Target, a bacterial transcriptional repressor: MTRDTKQRRAIREVFTREHRPLSTDEVLDAGRMLVPSLGIATVYRTINSLSAEGWIHPVDLPGEPARYERCGKPHHHHFICRGCGLAFDVAACPEDVERLAPPGFAVDAHELVLYGRCPGCCQA

Starting binder, a nanobody (VHH): DVQLVESGGGLVQPGGSLRLSCAASGDISGILLSGWYRQAPGKQRELVATITYFGRANYADSVKGRFTISRDNAKNTVYLQMNSLRPEDTAVYYCNALKQLDDYTHTVYWGQGTLVTVSS

Structure prediction before any mutation:
Amino acid sequence: MTRDTKQRRAIREVFTREHRPLSTDEVLDAGRMLVPSLGIATVYRTINSLSAEGWIHPVDLPGEPARYERCGKPHHHHFICRGCGLAFDVAACPEDVERLAPPGFAVDAHELVLYGRCPGCCQA
Amino acid sequence: DVQLVESGGGLVQPGGSLRLSCAASGDISGILLSGWYRQAPGKQRELVATITYFGRANYADSVKGRFTISRDNAKNTVYLQMNSLRPEDTAVYYCNALKQLDDYTHTVYWGQGTLVTVSS
């Protein structure tokens, strides 16, 4: 098994295990637990390859580093924890979002991002 | 379910060190984040430090540079190394773990706490 095949499998395993959007730095950190020699250039190449084949897709959130997650999830939104920096998937879609548009405007799409503290970072 | 058991608390002089341990057992798959909190008498519980499953750590400003969080995934144990301890660090220290149950569902487990007393 080649080193590139081993590294690609490790990156796929990271995305399979993590049920959330991951930055390239998170993929690198997690992938190095499986393949200690994994480098950032390989992470970029592999992410680009996996995106091109439709296995993952970018999650572009305003003001956030680029993240990626597995394809095939239903329409969903995102939460960014300001404590730990993790991104989470959110299933809920507000029913009133279309009312935010000015009168007479037709809404074709929306994106929601919530910012706050996850349960592991909440002060209580 | 996940069980968390803290240990390593005790009495220490100012400037001293302690190492806390948080051992996790049970159905530990899906833990994304572990953390240490503390609660001093008459105060609200506050976050001390967090660590992701893959080792990324974050610290409260009050402990940065003095405390180090780490994990040993083979032992399912999270540690808090506390150096340069001060009387204001006196508190019950709790560990927690954030577990992902499915794509959209998470839960938090808490330990019972371990007392740290820094006596001047």

The site has several parts. On one side is a largely helical, charged patch of the target that includes R17, E18, E26, D29, A30 and M33, with H19 and R20 in an adjoining loop. In the middle, a strand presents the hydrophobic L86 and F88 and continues through D89 and V90. Near the target's C-terminus lie P119, G120 and a pair of cysteines, C121 and C122.

The nanobody meets the helical patch with Y53, F54 and R56 of CDR2, while L33 of CDR1 sits against the target's C84, L86 and G120. CDR3 spans the site from H19 to the strand and P119, and the framework residue Y37 hydrogen bonds to the target's C-terminal backbone. Residues are numbered sequentially along each chain, not by an antibody scheme. All structures and binding effects described here come from computation, and none has been measured in a laboratory. Each variant is built on the running best and compared with it, beginning with the starting design.

The first variant, L33F/Q100K/D103S, gives a large predicted loss. In the starting design, the binder's L33 rests against target C84, L86 and G120. In CDR3, Q100 lies against target H19 and hydrogen bonds to its backbone, and D103 also hydrogen bonds to H19. The variant thus enlarges a hydrophobic contact residue while replacing both partners of that histidine. It cannot be placed on the target reliably, so its new contacts are unknown, and the loss cannot be assigned to any one change.

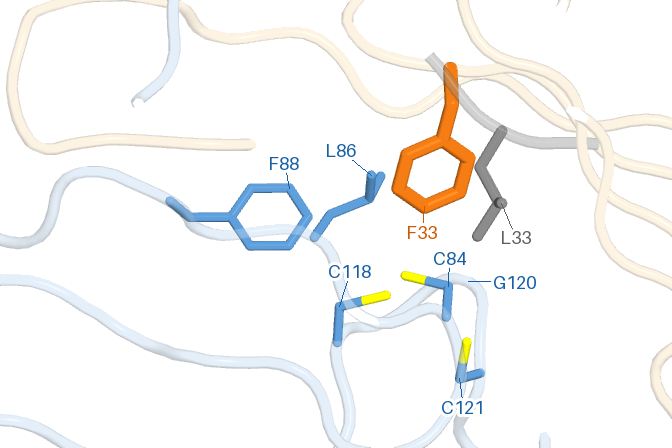
The L33F change near target C84, L86, F88 and G120, with the old side chain in gray, the new one in orange and the target's residues in blue. Each close-up shows one of several predicted models, with close polar atoms joined by dashes; the text goes by what most predictions agree on, which may be fewer bonds.

D103K, on its own, is a predicted loss. The binder's aspartate hydrogen bonds to target H19, and with lysine in its place no dependable binding arrangement emerges. A carboxylate can accept a hydrogen bond from histidine, whereas a charged lysine can only donate. The target's K73 is also nearby, so the reversed charge may be unwelcome.

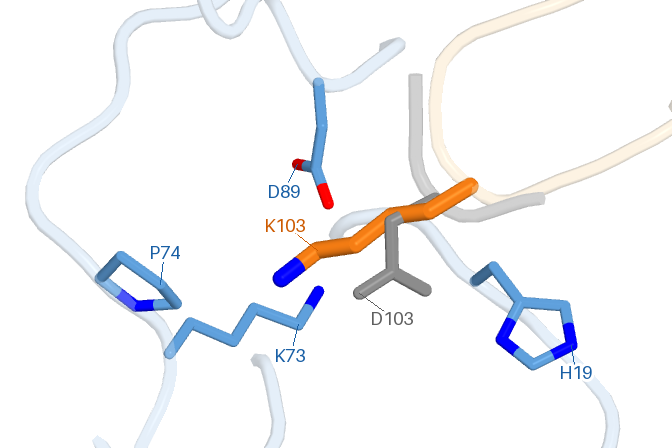
The D103K change, shown with target H19, K73, P74 and D89.

With D103Y, the outcome is also a predicted loss. This time the contacts can be read: the tyrosine lies against target H19 and K73, and the binder's L32 gains contact with target F88, but the hydrogen bond from position 103 to H19 is gone. Taken with the lysine result, this suggests that the short, acidic hydrogen-bond partner is worth more here than added contact surface.

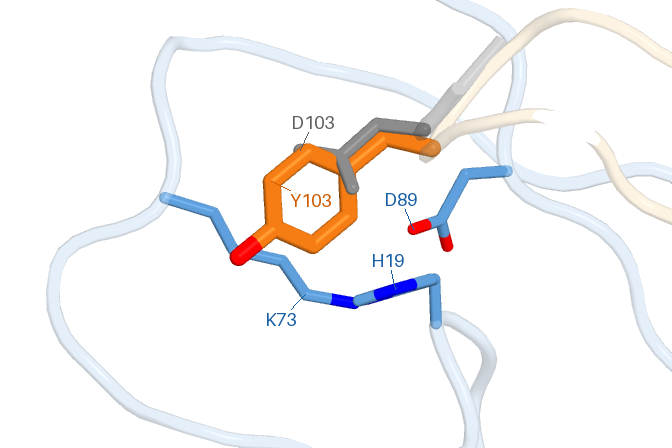
The D103Y change beside target H19, K73 and D89.

In CDR1, L32F brings a predicted loss. The binder's leucine only grazes target E18 and F88, so a larger ring might seem a way to close the gap. The phenylalanine variant, however, has no well-defined position on the target. The contacts do not explain why, though a light touch need not mean there is room for more.

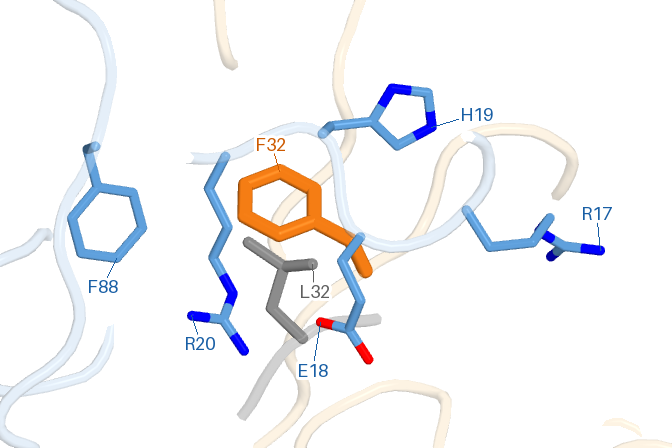
The L32F change, with target R17, E18, H19, R20 and F88 drawn.

A large predicted loss follows L98Q in CDR3. The binder's L98 contacts both F88 and P119 of the target, linking the strand to the C-terminal segment through nonpolar surfaces. With glutamine, the modelled complex becomes too uncertain to inspect. The two side chains are not very different in size, so the likely problem is polarity: an amide set against phenylalanine and proline rings gives up hydrogen bonds to water and gets little in return.

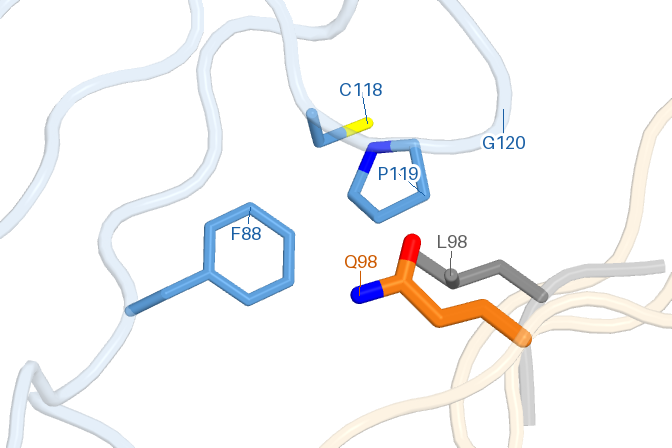
The L98Q change among target F88, C118, P119 and G120.

L33I leads to a predicted loss. The original leucine fits against target C84, L86 and G120, while the isoleucine variant yields no trustworthy placement. These isomers are about equally hydrophobic, but isoleucine branches at the carbon next to the backbone. That points to shape as the issue, either in how the side chain meets the target or in how it sits within CDR1.

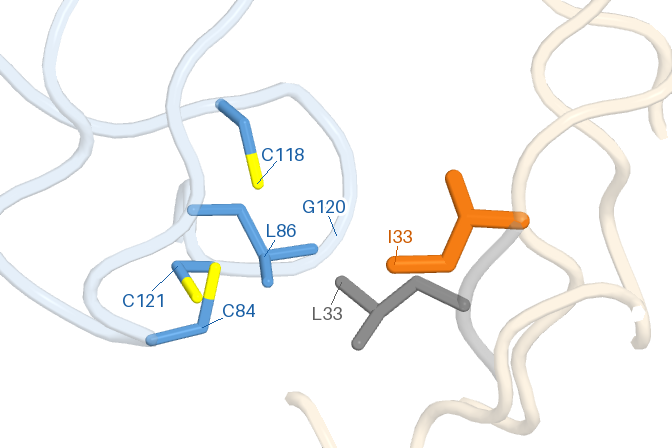
The L33I change next to target C84, L86, C118, G120 and C121.

For T52I in CDR2, predicted binding is essentially unchanged. Threonine and isoleucine both touch target L86. Elsewhere, the binder's F54 picks up contact with target D29, while its L33 loses contact with L86. A more hydrophobic residue beside a leucine sounds attractive, but here it appears to redistribute contacts without improving the fit. The starting design remains the running best.

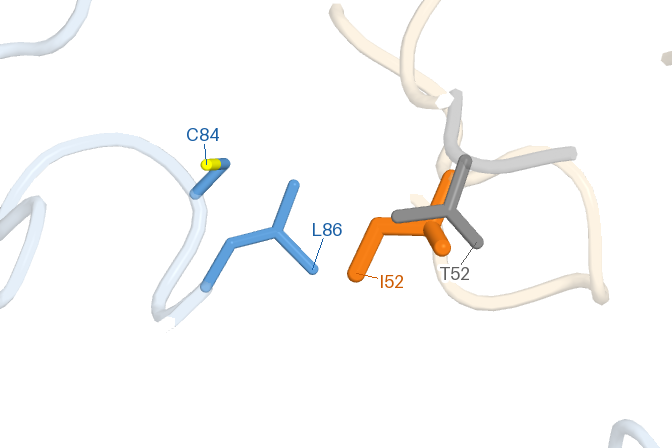
The T52I change with target C84 and L86.

Y104K, in CDR3, produces a predicted loss. The binder's tyrosine covers a broad patch made of target H76, D89, V90 and A91. Lysine could in principle pair with D89, but the variant does not settle into a credible complex. A thin, flexible chain is probably a poor substitute for a flat ring on this surface, even with an opposite charge close by.

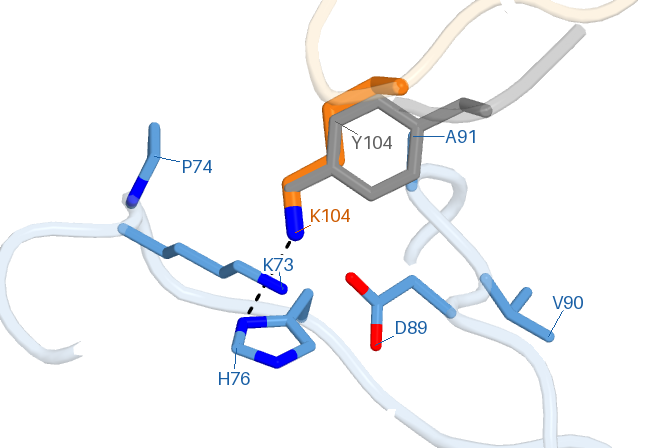
The Y104K change, shown with target K73, H76, D89, V90 and A91.

Further along CDR3, V108Y causes a large predicted loss. The binder's valine makes a compact hydrophobic contact with target P119. Aromatic rings often stack well on proline, yet the tyrosine variant has no reliable bound structure. One reasonable inference is that the space beside P119 cannot take a long, rigid ring.

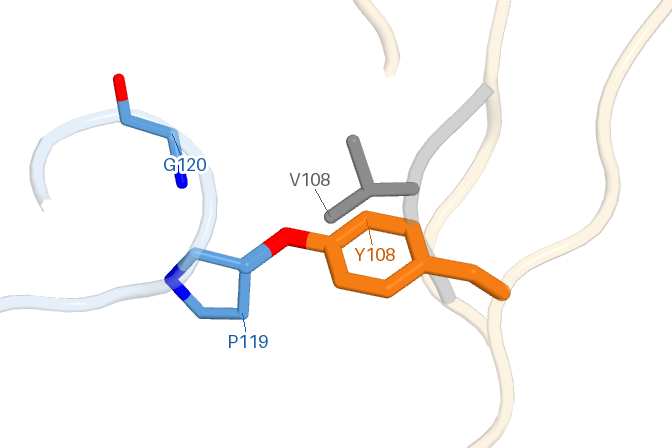
The V108Y change near target P119 and G120.

The predicted loss is large for V108W as well. Again the valine that touches target P119 gives way to an aromatic residue, and again the binder's placement is uncertain. Tryptophan lacks tyrosine's hydroxyl, so the shared bulk and rigidity of the two side chains is the more plausible cause.

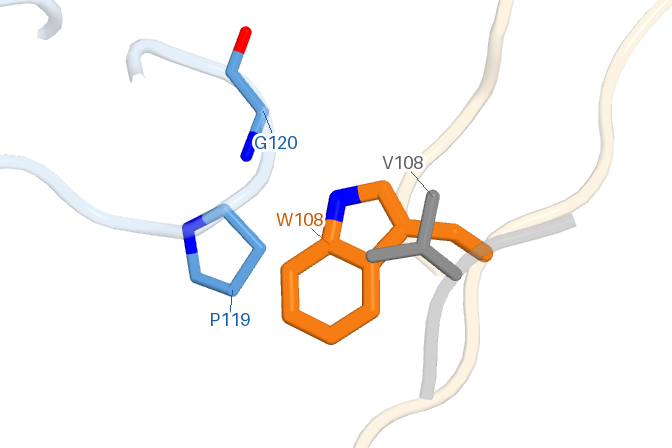
The V108W change near target P119 and G120.

L33F, now made alone, gives a predicted loss. The leucine's contacts with target C84, L86 and G120 are exchanged for a complex too uncertain to interpret. Since both phenylalanine and isoleucine fall short, this position seems to favor leucine's particular shape. The loss is smaller than that of L33F/Q100K/D103S, which suggests that Q100K, D103S or both add to the cost in that variant.

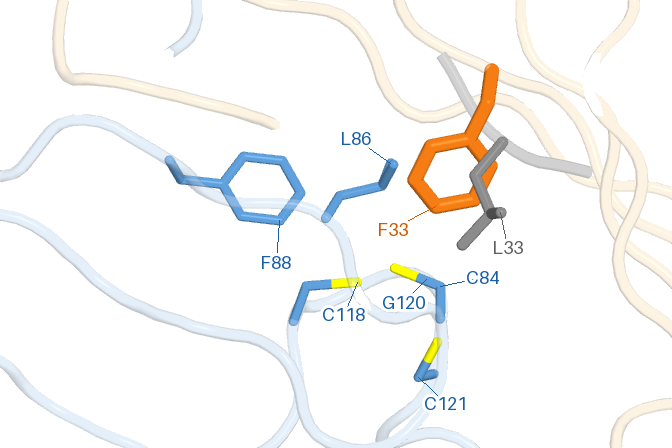
The L33F change with target C84, L86, F88, C118, G120 and C121.

The combination T52N/N58I/N96Y leaves predicted binding about where it was. In CDR2, N52 keeps the contact with target L86, but I58 only brushes target G83, where the asparagine had rested against C84. In CDR3, N96 scarcely reaches target P119 and G120, whereas Y96 lies against G120 and hydrogen bonds to its backbone.

Other binder residues shift too. L32 gains target F88, Y37 trades a backbone hydrogen bond to C121 for one to Q123, and Y53 loses its hydrogen bond and contact with R17. Helpful and harmful effects may cancel, but they cannot be separated, and none of these changes is kept.

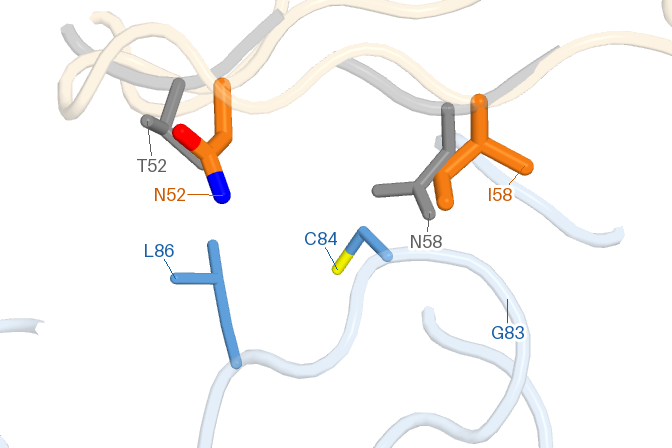
The N58I and T52N changes, with target G83, C84 and L86.

V108L yields a predicted gain and becomes the running best. Like valine, leucine contacts target P119, but it reaches slightly further and remains more flexible than an aromatic ring. That would explain why it suits a position where tyrosine and tryptophan do not.

The rest of the interface also adjusts. The binder's L47 gains contact with target C121 as Y37 loses its hydrogen bond there. Y53 reaches target M33, and F54 moves from E18 and M33 toward E26. The benefit may therefore involve a small reseating of the whole nanobody.

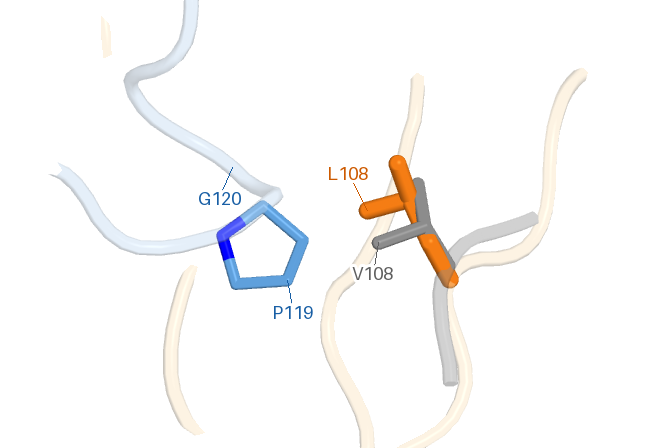
The V108L change near target P119 and G120.

On this V108L background, F54Y makes no appreciable predicted difference. The binder's phenylalanine contacts target E26, D29 and L86. The tyrosine instead lies against E18, D29, A30 and M33 and hydrogen bonds to E18. A new hydrogen bond does not guarantee an advantage, and here it comes at the expense of the E26 and L86 contacts. The running best keeps F54.

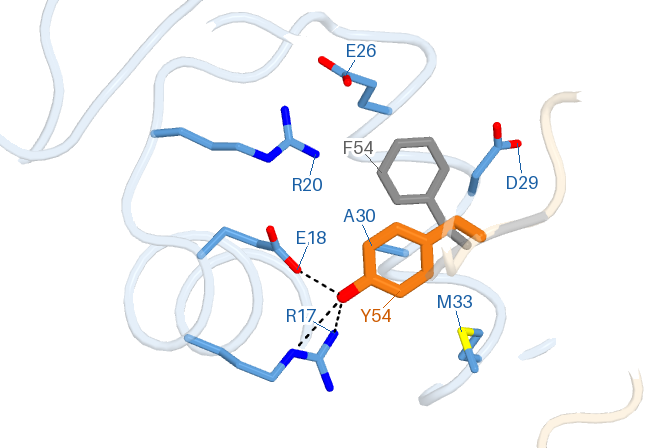
The F54Y change, with target E18, E26, D29, A30 and M33 among the residues drawn.

Next door in CDR2, Y53W delivers a predicted gain. In the running best, the binder's tyrosine contacts only target M33. Tryptophan spreads across R17, E18, A30 and M33 and hydrogen bonds to E18. Its broad ring can cover methionine, alanine and the nonpolar stems of charged side chains while offering an NH to glutamate, which likely suits this mixed surface. The binder's R56 also regains a salt bridge with target D29, although F54 loses L86. The running best now carries Y53W/V108L.

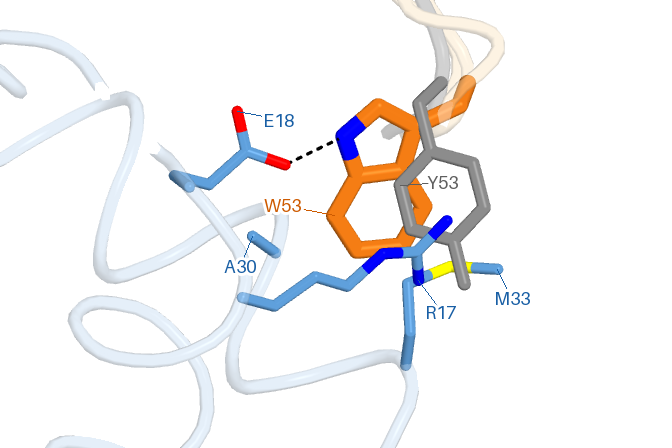
The Y53W change against target R17, E18, A30 and M33.

Adding F54Y/N96F/L101E results in a predicted gain, and all three changes are carried forward. The binder's Y54 retains the phenylalanine's contacts with target E26, D29 and A30, adds M33, and hydrogen bonds to R20 and E26. F96 rests on target G120, where the asparagine had no consistent contact; a glycine leaves its backbone exposed for a ring to cover. Position 101 in CDR3 has no lasting contact as either leucine or glutamate.

Elsewhere in the binder, L32 gains target F88, and Y37 adds contact with G120 and a hydrogen bond to the Q123 backbone. L33 loses G120, and L47 loses a backbone hydrogen bond to Q123. Y54 finds different partners than in the earlier F54Y variant, perhaps because W53 now engages E18, but the gain belongs to the changes as a set.

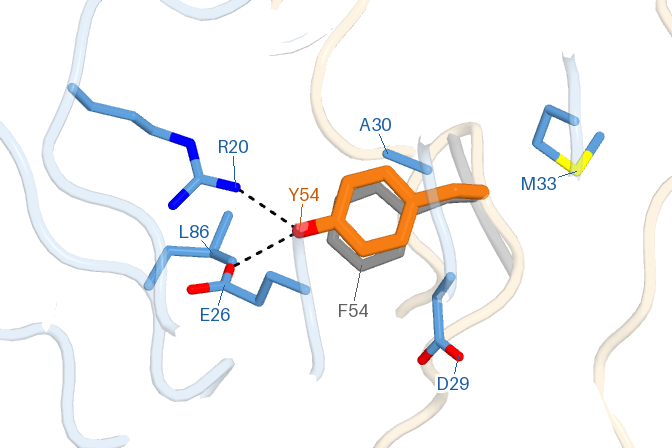
The F54Y change, shown with target R20, E26, D29, A30, M33 and L86.

Y54F/N58L/Y104S incurs a large predicted loss. Returning the binder's position 54 to phenylalanine removes the hydrogen bonds to target R20 and E26 and swaps the M33 contact for L86. L58 touches target C84 just as the asparagine does. S104 no longer holds the patch of H76, D89, V90 and A91 that the tyrosine covers. In addition, the binder's W53 loses target R17, and Q100 loses its hydrogen bond to the H19 backbone. Removing the ring at 104 is a plausible contributor, given the Y104K result, but its share is not isolated.

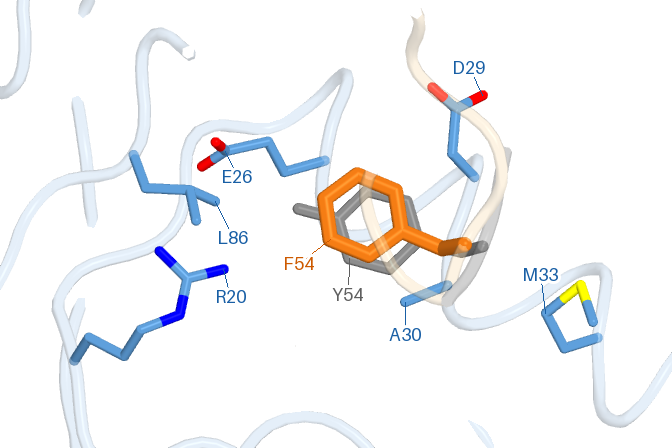
The Y54F change, shown with target R20, E26, D29, A30, M33 and L86.

With Y104W, predicted binding holds about level. The binder's tryptophan covers the same target residues as the tyrosine: H76, D89, V90 and A91. Together with the lysine and serine variants, this suggests that the patch favors an aromatic face, with no need for the hydroxyl and no reward for a larger ring. The running best keeps Y104.

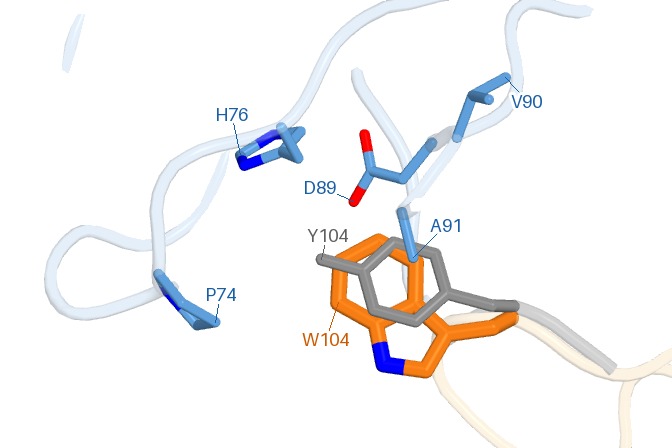
The Y104W change over target H76, D89, V90 and A91.

The best design overall is Y53W/F54Y/N96F/L101E/V108L, which has a confidently modelled interface and a large predicted gain over the start.

Final sequence: DVQLVESGGGLVQPGGSLRLSCAASGDISGILLSGWYRQAPGKQRELVATITWYGRANYADSVKGRFTISRDNAKNTVYLQMNSLRPEDTAVYYCFALKQEDDYTHTLYWGQGTLVTVSS

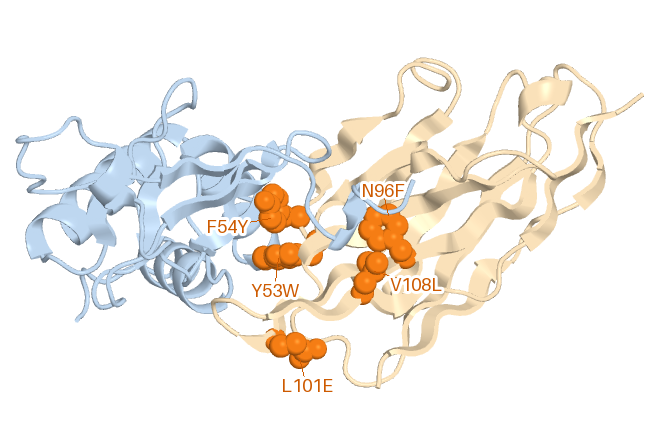
The whole final complex, with the target in pale blue, the binder in pale orange and the side chains that differ from the start as orange spheres.

For this target, the predictions favor a binder with well-fitted aliphatic side chains in the center and aromatic rings on either flank. The center is carried by leucines: binder L33 against target C84 and L86, L98 against F88 and P119, and L108 against P119. On the helical flank, the predictions favor tryptophan at binder position 53, accompanied in the best design by Y54 hydrogen bonding to target R20 and E26 and by R56 pairing with D29. On the other flank, position 104 does best with tyrosine or tryptophan over target H76 and D89 through A91.

Target H19 is best served by the binder's D103, alongside Q100. The target's C-terminal segment is held by framework residues, notably Y37 through backbone hydrogen bonds, and by F96 over G120, though these roles are not tested individually. Position 52 appears tolerant. The changes to avoid, according to the predictions, are a polar amide at 98, aromatic bulk at 32, 33 or 108, isoleucine at 33, lysine or tyrosine in place of the aspartate at 103, and removal of the ring at 104.